A protein surface that mixes nonpolar side chains with many carboxylates poses a double problem: a binder must shield the former from water without stranding the latter away from polar partners. The site considered here, on a DUF7718 domain-containing protein from Halobacteria, is of this kind, and the binder is a nanobody. All structures and effects on binding are computed predictions, plausible estimates at best, and none has been measured.

The target sequence is: MAKLYSRLLGHYDGQPYFISVSVSPNINTVEDFSVAVHYNDPNTEREVQIARIDTAHETVHFDRLYKRNQPKDTNVDFSVWDAEQHLEENWRQYASTYAENHAD

The starting nanobody is: EVQLVESGGGLVKPGGSLRLSCAASGFTFSDNPMAWFRQAPGKEREFVSAIRKDGFAHYVDSVKGRFTISRDNAKNSLYLQMNSLRAEDTAVYYCAAALKTGRKYGGTFYWGQGTLVTVSS

This is the structural model for those sequences.
Amino acid sequence: MAKLYSRLLGHYDGQPYFISVSVSPNINTVEDFSVAVHYNDPNTEREVQIARIDTAHETVHFDRLYKRNQPKDTNVDFSVWDAEQHLEENWRQYASTYAENHAD
Amino acid sequence: EVQLVESGGGLVKPGGSLRLSCAASGFTFSDNPMAWFRQAPGKEREFVSAIRKDGFAHYVDSVKGRFTISRDNAKNSLYLQMNSLRAEDTAVYYCAAALKTGRKYGGTFYWGQGTLVTVSS
Repeated sequence: MAKLYSRLLGHYDGQPYFISVSVSPNINTVEDFSVAVHYNDPNTEREVQIARIDTAHETVHFDRLYKRNQPKDTNVDFSVWDAEQHLEENWRQYASTYAENHAD
Repeated sequence: EVQLVESGGGLVKPGGSLRLSCAASGFTFSDNPMAWFRQAPGKEREFVSAIRKDGFAHYVDSVKGRFTISRDNAKNSLYLQMNSLRAEDTAVYYCAAALKTGRKYGGTFYWGQGTLVTVSS
């Protein structure tokens, strides 16, 4: 996957959150995509994804990583643009849920 | 046939302004979000701004307050008003659309040919 772009969504609980759009095989030929909401854990310096919509296994999946059991919606009818818009509109709610589920 | 044609680029001094236009055809413009990307020499293409079909816009931090994206659905046109231009804004600017074609693979990105913006003293 090649990153098409990444941008700041805003802050939640003092942490900056980003949305990243990646495509495969490259920016000029898009066969697959992945759109993810993430932040960088300051202690581990690792990216933590809290929600992702991608084209894995020739279907579009919505991976709800913010929930404890990380359920996966399959066969979601999203274009890459629908995925970006959905996550941009809802990222604060997903970040809030992630924080609640990982506070214990 | 999907076509995106950018225009309005040129040479401008720092602090100046330019307005870019993108004429779109071959798809239902009003149903789709649209975006501007840019690519400086020797760098990867980067996101600049996007606008949803309802008119909600978002920007990369480096252009907030200086650039304004807009659309005119009646004219199938996308615009980028660029004010307070800086040397680092020098790039080829691309109009982009991601359409809902081929659902089983998400969508297809379409790009224009680009229009060059040069900000130099």

Numbering runs sequentially along each chain and follows no antibody convention. Initially, the binder's Pro33, Ala35, Ala98 and Phe109 gather around the target's helical Trp81, while its Arg52 and Lys100 form salt bridges nearby. Each round modifies the template, the best design so far, and substitutions carry forward only when the variant ranks better.

Round 1 pairs p.Arg52Gly in CDR2 with p.Ala98Leu in CDR3, and the ranking is essentially unchanged. Glycine gives up the salt bridges to target Glu88 and Glu89, while leucine reaches beyond target Trp81 to Val30 and Val80. Added nonpolar contact may offset the lost charge pairing.

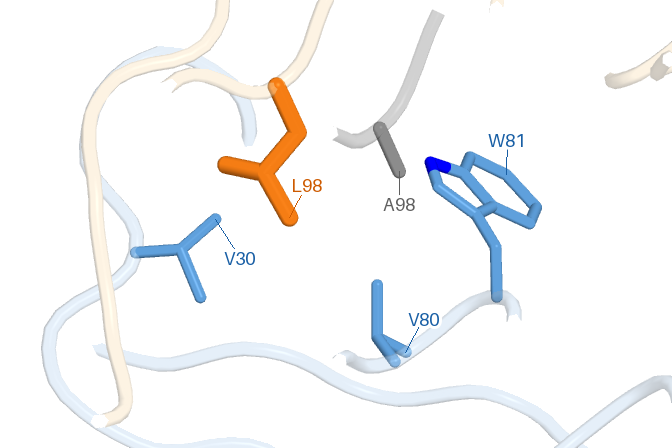
Substitution p.Ala98Leu, with the old side chain gray, the new one orange, and target Val30, Val80 and Trp81 blue. These views use one predicted model apiece and draw its polar contacts as dashes; only those that persist from model to model count as bonds in the text.

With p.Arg103Pro and p.Phe109Asn, both in CDR3, round 2 ranks worse. The variant cannot be placed reliably. Binder Arg103 has no stable partner in the template, whereas Phe109 lies against target Leu4, Val30, Val80 and Trp81. A small amide probably suits that patch poorly, although proline could also distort the loop.

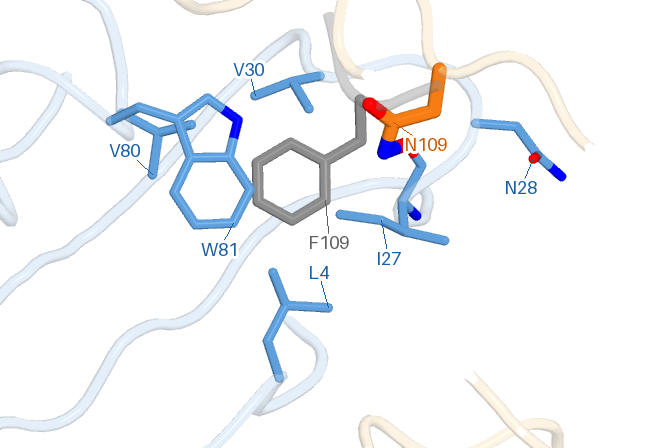
Substitution p.Phe109Asn beside target Leu4, Val30, Val80 and Trp81.

Round 3 introduces p.Ala98His and p.Lys100Ala into CDR3 and ranks level with the template. Histidine keeps target Trp81, adds Phe33, Ser79 and Val80, and hydrogen-bonds to the Val80 backbone. Alanine forfeits the salt bridge to target Asp82, so gain and loss may cancel.

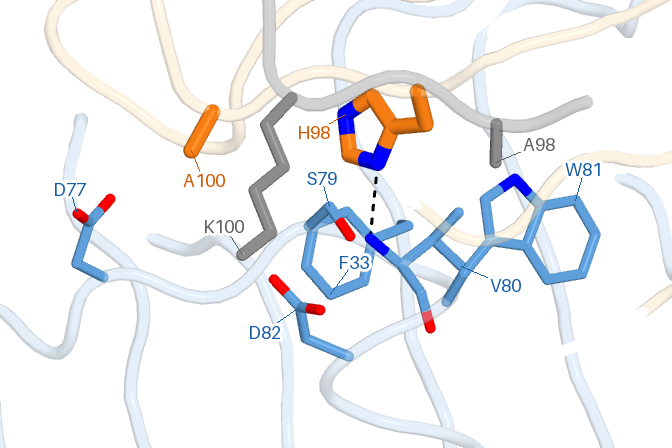
Substitutions p.Ala98His and p.Lys100Ala with target Phe33, Ser79, Val80, Trp81 and Asp82.

In round 4, p.Phe56Tyr in CDR2 and p.Tyr105Arg in CDR3 leave the rank about the same. Either ring at binder position 56 only grazes target Glu88. Arginine exchanges the tyrosine's contact with target Glu58 for a marginal one with Val60, finding no salt bridge despite its acidic surroundings.

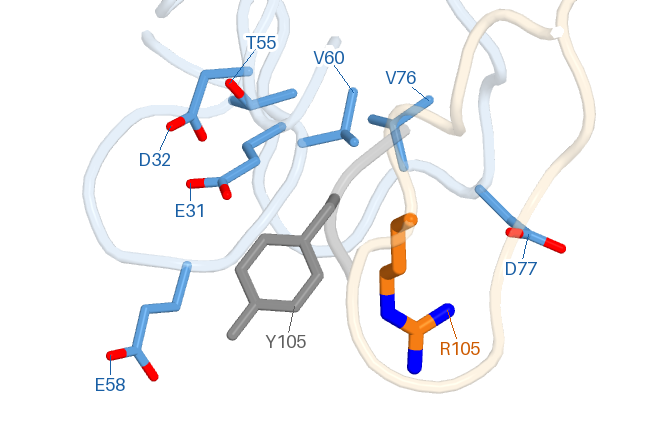
Substitution p.Tyr105Arg near target Glu31, Glu58 and Val60.

Alone, p.Lys100Asn ranks much like the template in round 5. The lysine touches target Ser79 and pairs with Asp82, but the variant's placement is too uncertain to say what asparagine does. The ranking suggests that this salt bridge is dispensable.

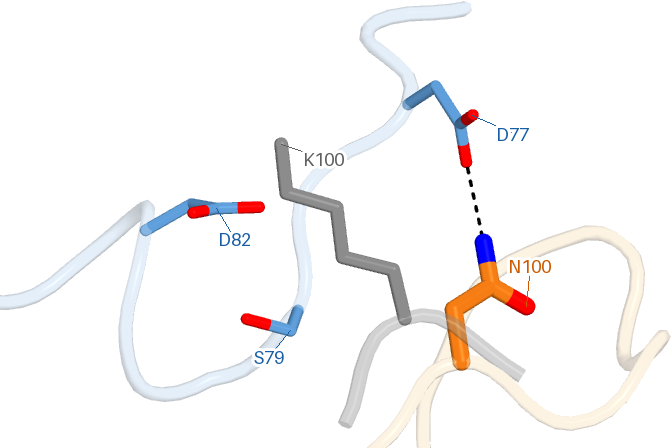
Substitution p.Lys100Asn with target Asp77, Ser79 and Asp82.

Round 6 makes p.Gly107Tyr in CDR3, with no appreciable change in rank. Where glycine scarcely reaches target Val30, tyrosine meets Val23, Val30, Phe33 and Val80, while binder Lys100 loses its salt bridge. The broader contact brings no evident benefit, possibly because burying a hydroxyl has a cost.

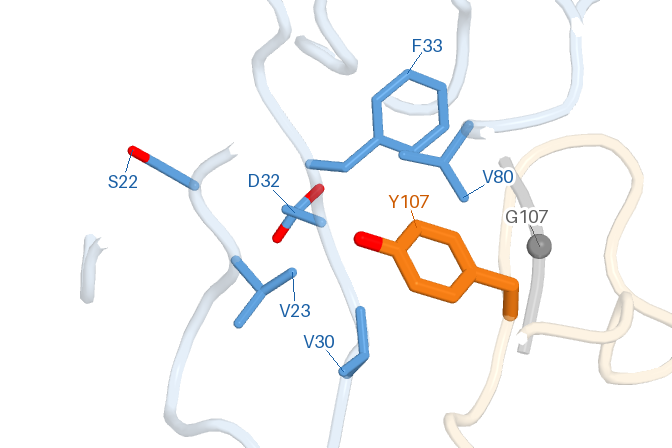
Substitution p.Gly107Tyr among target Val23, Val30, Phe33 and Val80.

Round 7 combines p.Asp54Asn in CDR2 with p.Gly107Phe, ranks better and supplies the new template. The binder shifts, setting phenylalanine against target Val30, Val80 and Trp81, with a main-chain hydrogen bond to Val30. Binder Arg52 gains hydrogen bonds to target Gln85 and the Trp81 backbone. Neither residue at binder position 54 makes a lasting contact, but removing a negative charge near an acidic target could help, so the credit is unresolved.

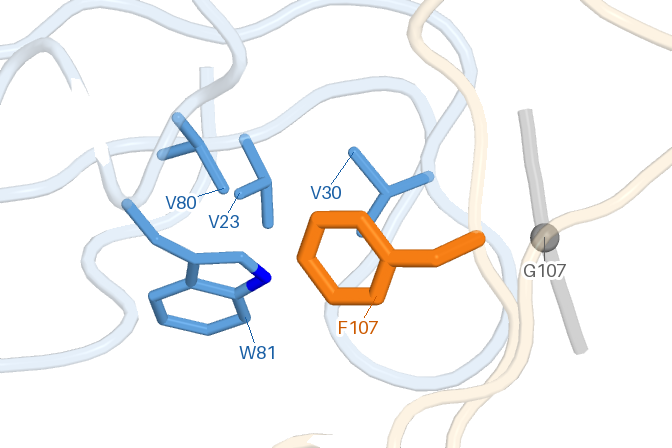
Substitution p.Gly107Phe, with the old binder superposed on the new pose, beside target Val23, Val30, Val80 and Trp81.

The CDR2 substitution p.His58Pro ranks far better in round 8 and is retained. Proline preserves the histidine's contacts with target Arg7 and Glu84 but lacks its hydrogen bond to Glu84, so local contacts hardly explain the gain. Nearby, binder Asn54 now hydrogen-bonds to target Gln85, and binder Phe56 meets target Glu84. Proline's restricted backbone may settle CDR2 against the helix.

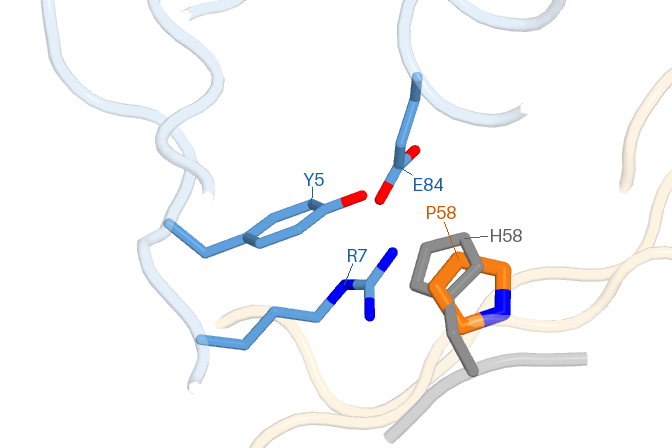
Substitution p.His58Pro with target Tyr5, Arg7 and Glu84.

Round 9, carrying p.Ala98Trp and p.Arg103Glu, ranks far worse. Tryptophan adds target Leu4 and Tyr5 to the alanine's contact with Trp81, but binder Phe109 loses Trp81, suggesting crowding. Glutamate abolishes the salt bridge that binder Arg103 now makes with target Glu31 and may be repelled there. Either change could be responsible.

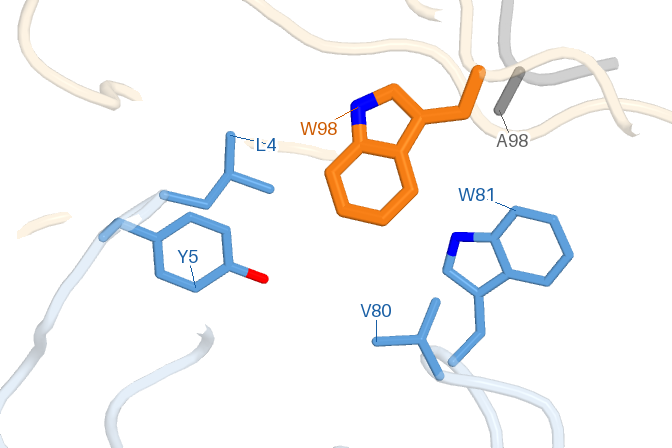
Substitution p.Ala98Trp beside target Leu4, Tyr5, Val80 and Trp81.

Together, p.Arg52Tyr and p.Pro58Met rank worse in round 10. Tyrosine stays against target Trp81 and hydrogen-bonds to Glu84, but surrenders the arginine's salt bridge to Asp82 and hydrogen bond to Gln85. Methionine keeps target Arg7 and trades Glu84 for Tyr5. Lost charge pairing and lost rigidity are both plausible causes.

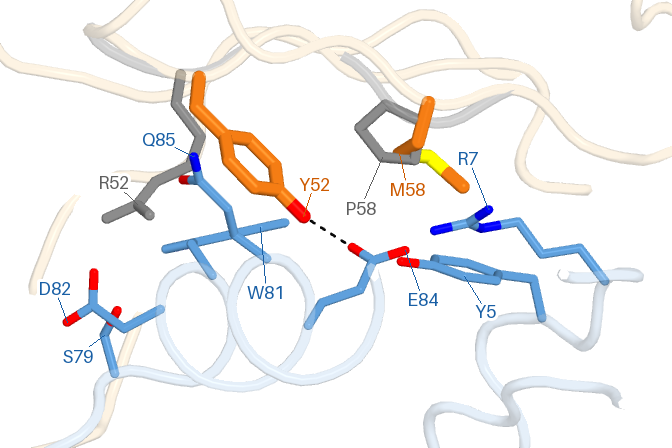
Substitutions p.Arg52Tyr and p.Pro58Met with target Tyr5, Arg7, Trp81, Asp82, Glu84 and Gln85.

Round 11 brings p.Asn54Thr and p.Phe109Met, and the variant ranks worse. Threonine preserves the hydrogen bond to target Gln85. Methionine maintains the main-chain bond to target Asn28 but contacts Leu4 in place of Trp81, and binder Arg52 loses its salt bridge to target Asp82. The missing aromatic ring may matter, though its effect is not isolated.

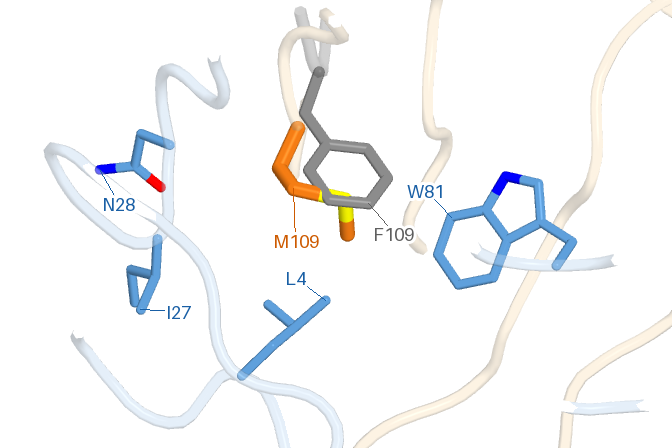
Substitution p.Phe109Met near target Leu4, Ile27, Asn28 and Trp81.

The adjacent CDR2 substitutions p.Pro58Ala and p.Tyr59Asp rank worse in round 12. Alanine retains target Arg7 but releases Glu84, and binder Phe109 parts from target Trp81. Aspartate, like the tyrosine, merely brushes target Arg7. A looser backbone or the added negative charge could account for the decline.

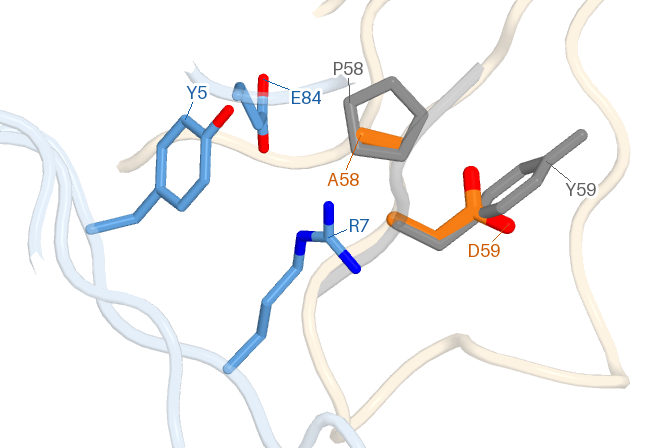
Substitutions p.Pro58Ala and p.Tyr59Asp beside target Tyr5, Arg7 and Glu84.

In round 13, p.Tyr105Gln ranks on a par with the template. The tyrosine spreads across target Phe33, Thr55, Glu58, Thr59, Val60 and Phe78 and hydrogen-bonds to Asp77. Glutamine keeps target Phe33, Phe78 and the Asp77 bond, and adds a bond to the Ser79 backbone. Polar contact apparently compensates for the smaller footprint.

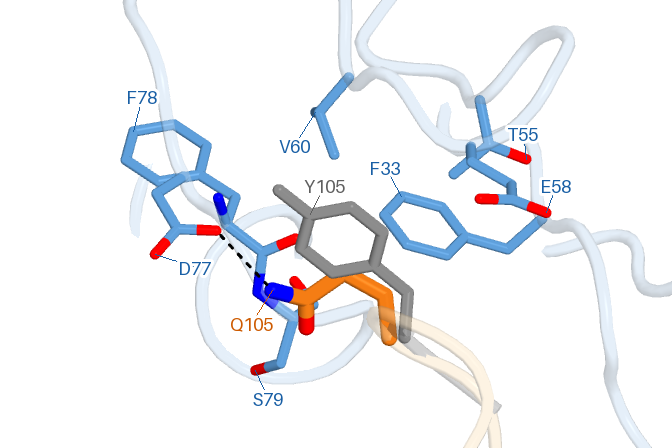
Substitution p.Tyr105Gln among target Phe33, Asp77, Phe78 and Ser79.

Round 14 joins p.Arg103Ser to p.Phe107Gly and ranks far worse. No dependable arrangement emerges for the complex. The substitutions remove both the charge paired with target Glu31 and the ring lying against Val30, Val80 and Trp81, presumably leaving CDR3 poorly anchored.

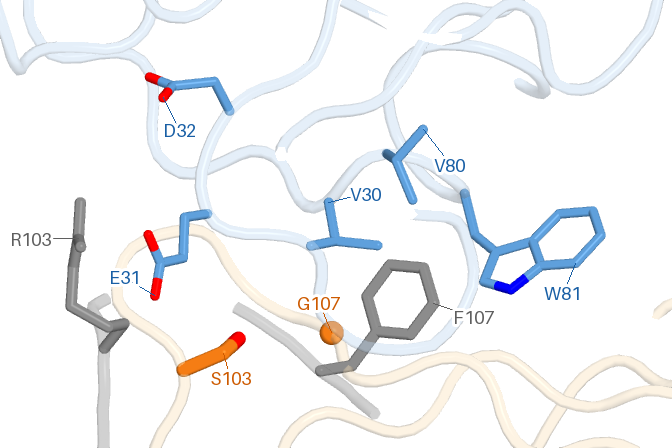
Substitutions p.Phe107Gly and p.Arg103Ser with target Val30, Glu31, Val80 and Trp81.

With p.Gly106Met and p.Phe109Trp in CDR3, round 15 ranks better and becomes the template. Methionine rests against target Glu31, which glycine hardly reaches. Tryptophan preserves the contact with target Trp81 and the main-chain bond to Asn28, leans against Asn28, and hydrogen-bonds to the Ile27 backbone, plausibly through its indole NH. Binder Arg103 switches from target Glu31 to Glu58, and binder Ala98 loses target Trp81. Either substitution may supply the advantage.

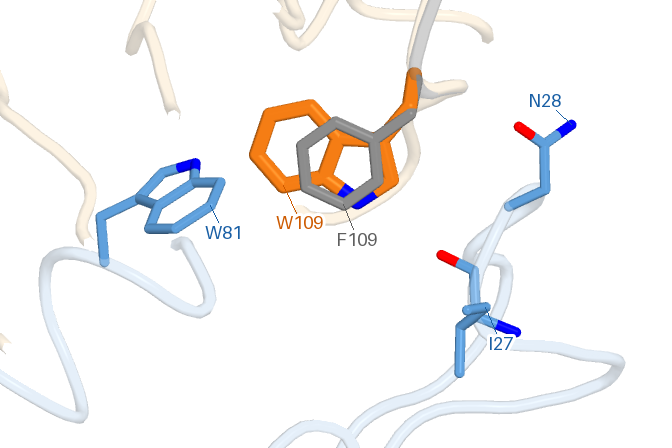
Substitution p.Phe109Trp beside target Ile27, Asn28 and Trp81.

Round 16 applies p.Phe56Arg and p.Trp109Phe, which together rank far worse. Arginine replaces a ring lying along target Glu84, Gln85 and Glu88; it forms salt bridges with both glutamates but approaches the like-charged target Arg7. Phenylalanine still touches target Trp81 but lacks the bond to Ile27. Repulsion, the lost hydrogen bond or both may outweigh the new ion pairs.

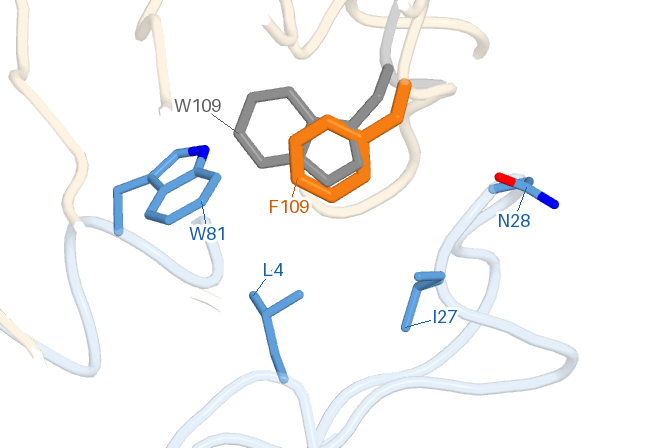
Substitution p.Trp109Phe with target Leu4, Ile27, Asn28 and Trp81.

The best design overall is that of round 15, carrying p.Asp54Asn, p.His58Pro, p.Gly106Met, p.Gly107Phe and p.Phe109Trp. It ranks far better than the starting nanobody, and its interface is predicted with confidence.

Its sequence is: EVQLVESGGGLVKPGGSLRLSCAASGFTFSDNPMAWFRQAPGKEREFVSAIRKNGFAPYVDSVKGRFTISRDNAKNSLYLQMNSLRAEDTAVYYCAAALKTGRKYMFTWYWGQGTLVTVSS

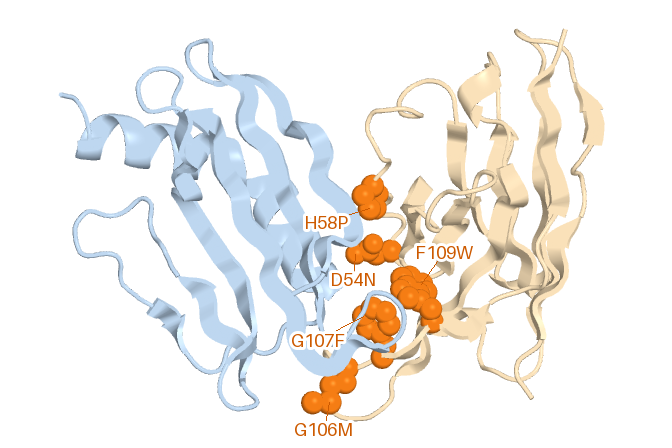
The final complex, with the target pale blue, the binder pale orange, and side chains that differ from the start as orange spheres.

The predictions favor a binder that surrounds target Trp81 and covers the neighboring valines, using phenylalanine at CDR3 position 107 and tryptophan at 109, with hydrogen bonds to the target backbone at Ile27, Asn28 and Val30. In CDR2 they favor proline at 58, the only improvement isolated by a single substitution. The binder's Arg52, Asn54 and Phe56 line the target helix, and its Arg103, Lys104 and Met106 meet acidic residues, although their individual contributions are unresolved. Binder position 105 accepts either tyrosine or glutamine.

The features to avoid are inferred from paired substitutions: loss of the binder's rings at 107 or 109, replacement of proline at 58, tryptophan at 98, an acid at 103, and a positive charge close to target Arg7. Extra contacts and salt bridges appear to improve predicted binding only when they also suit their surroundings.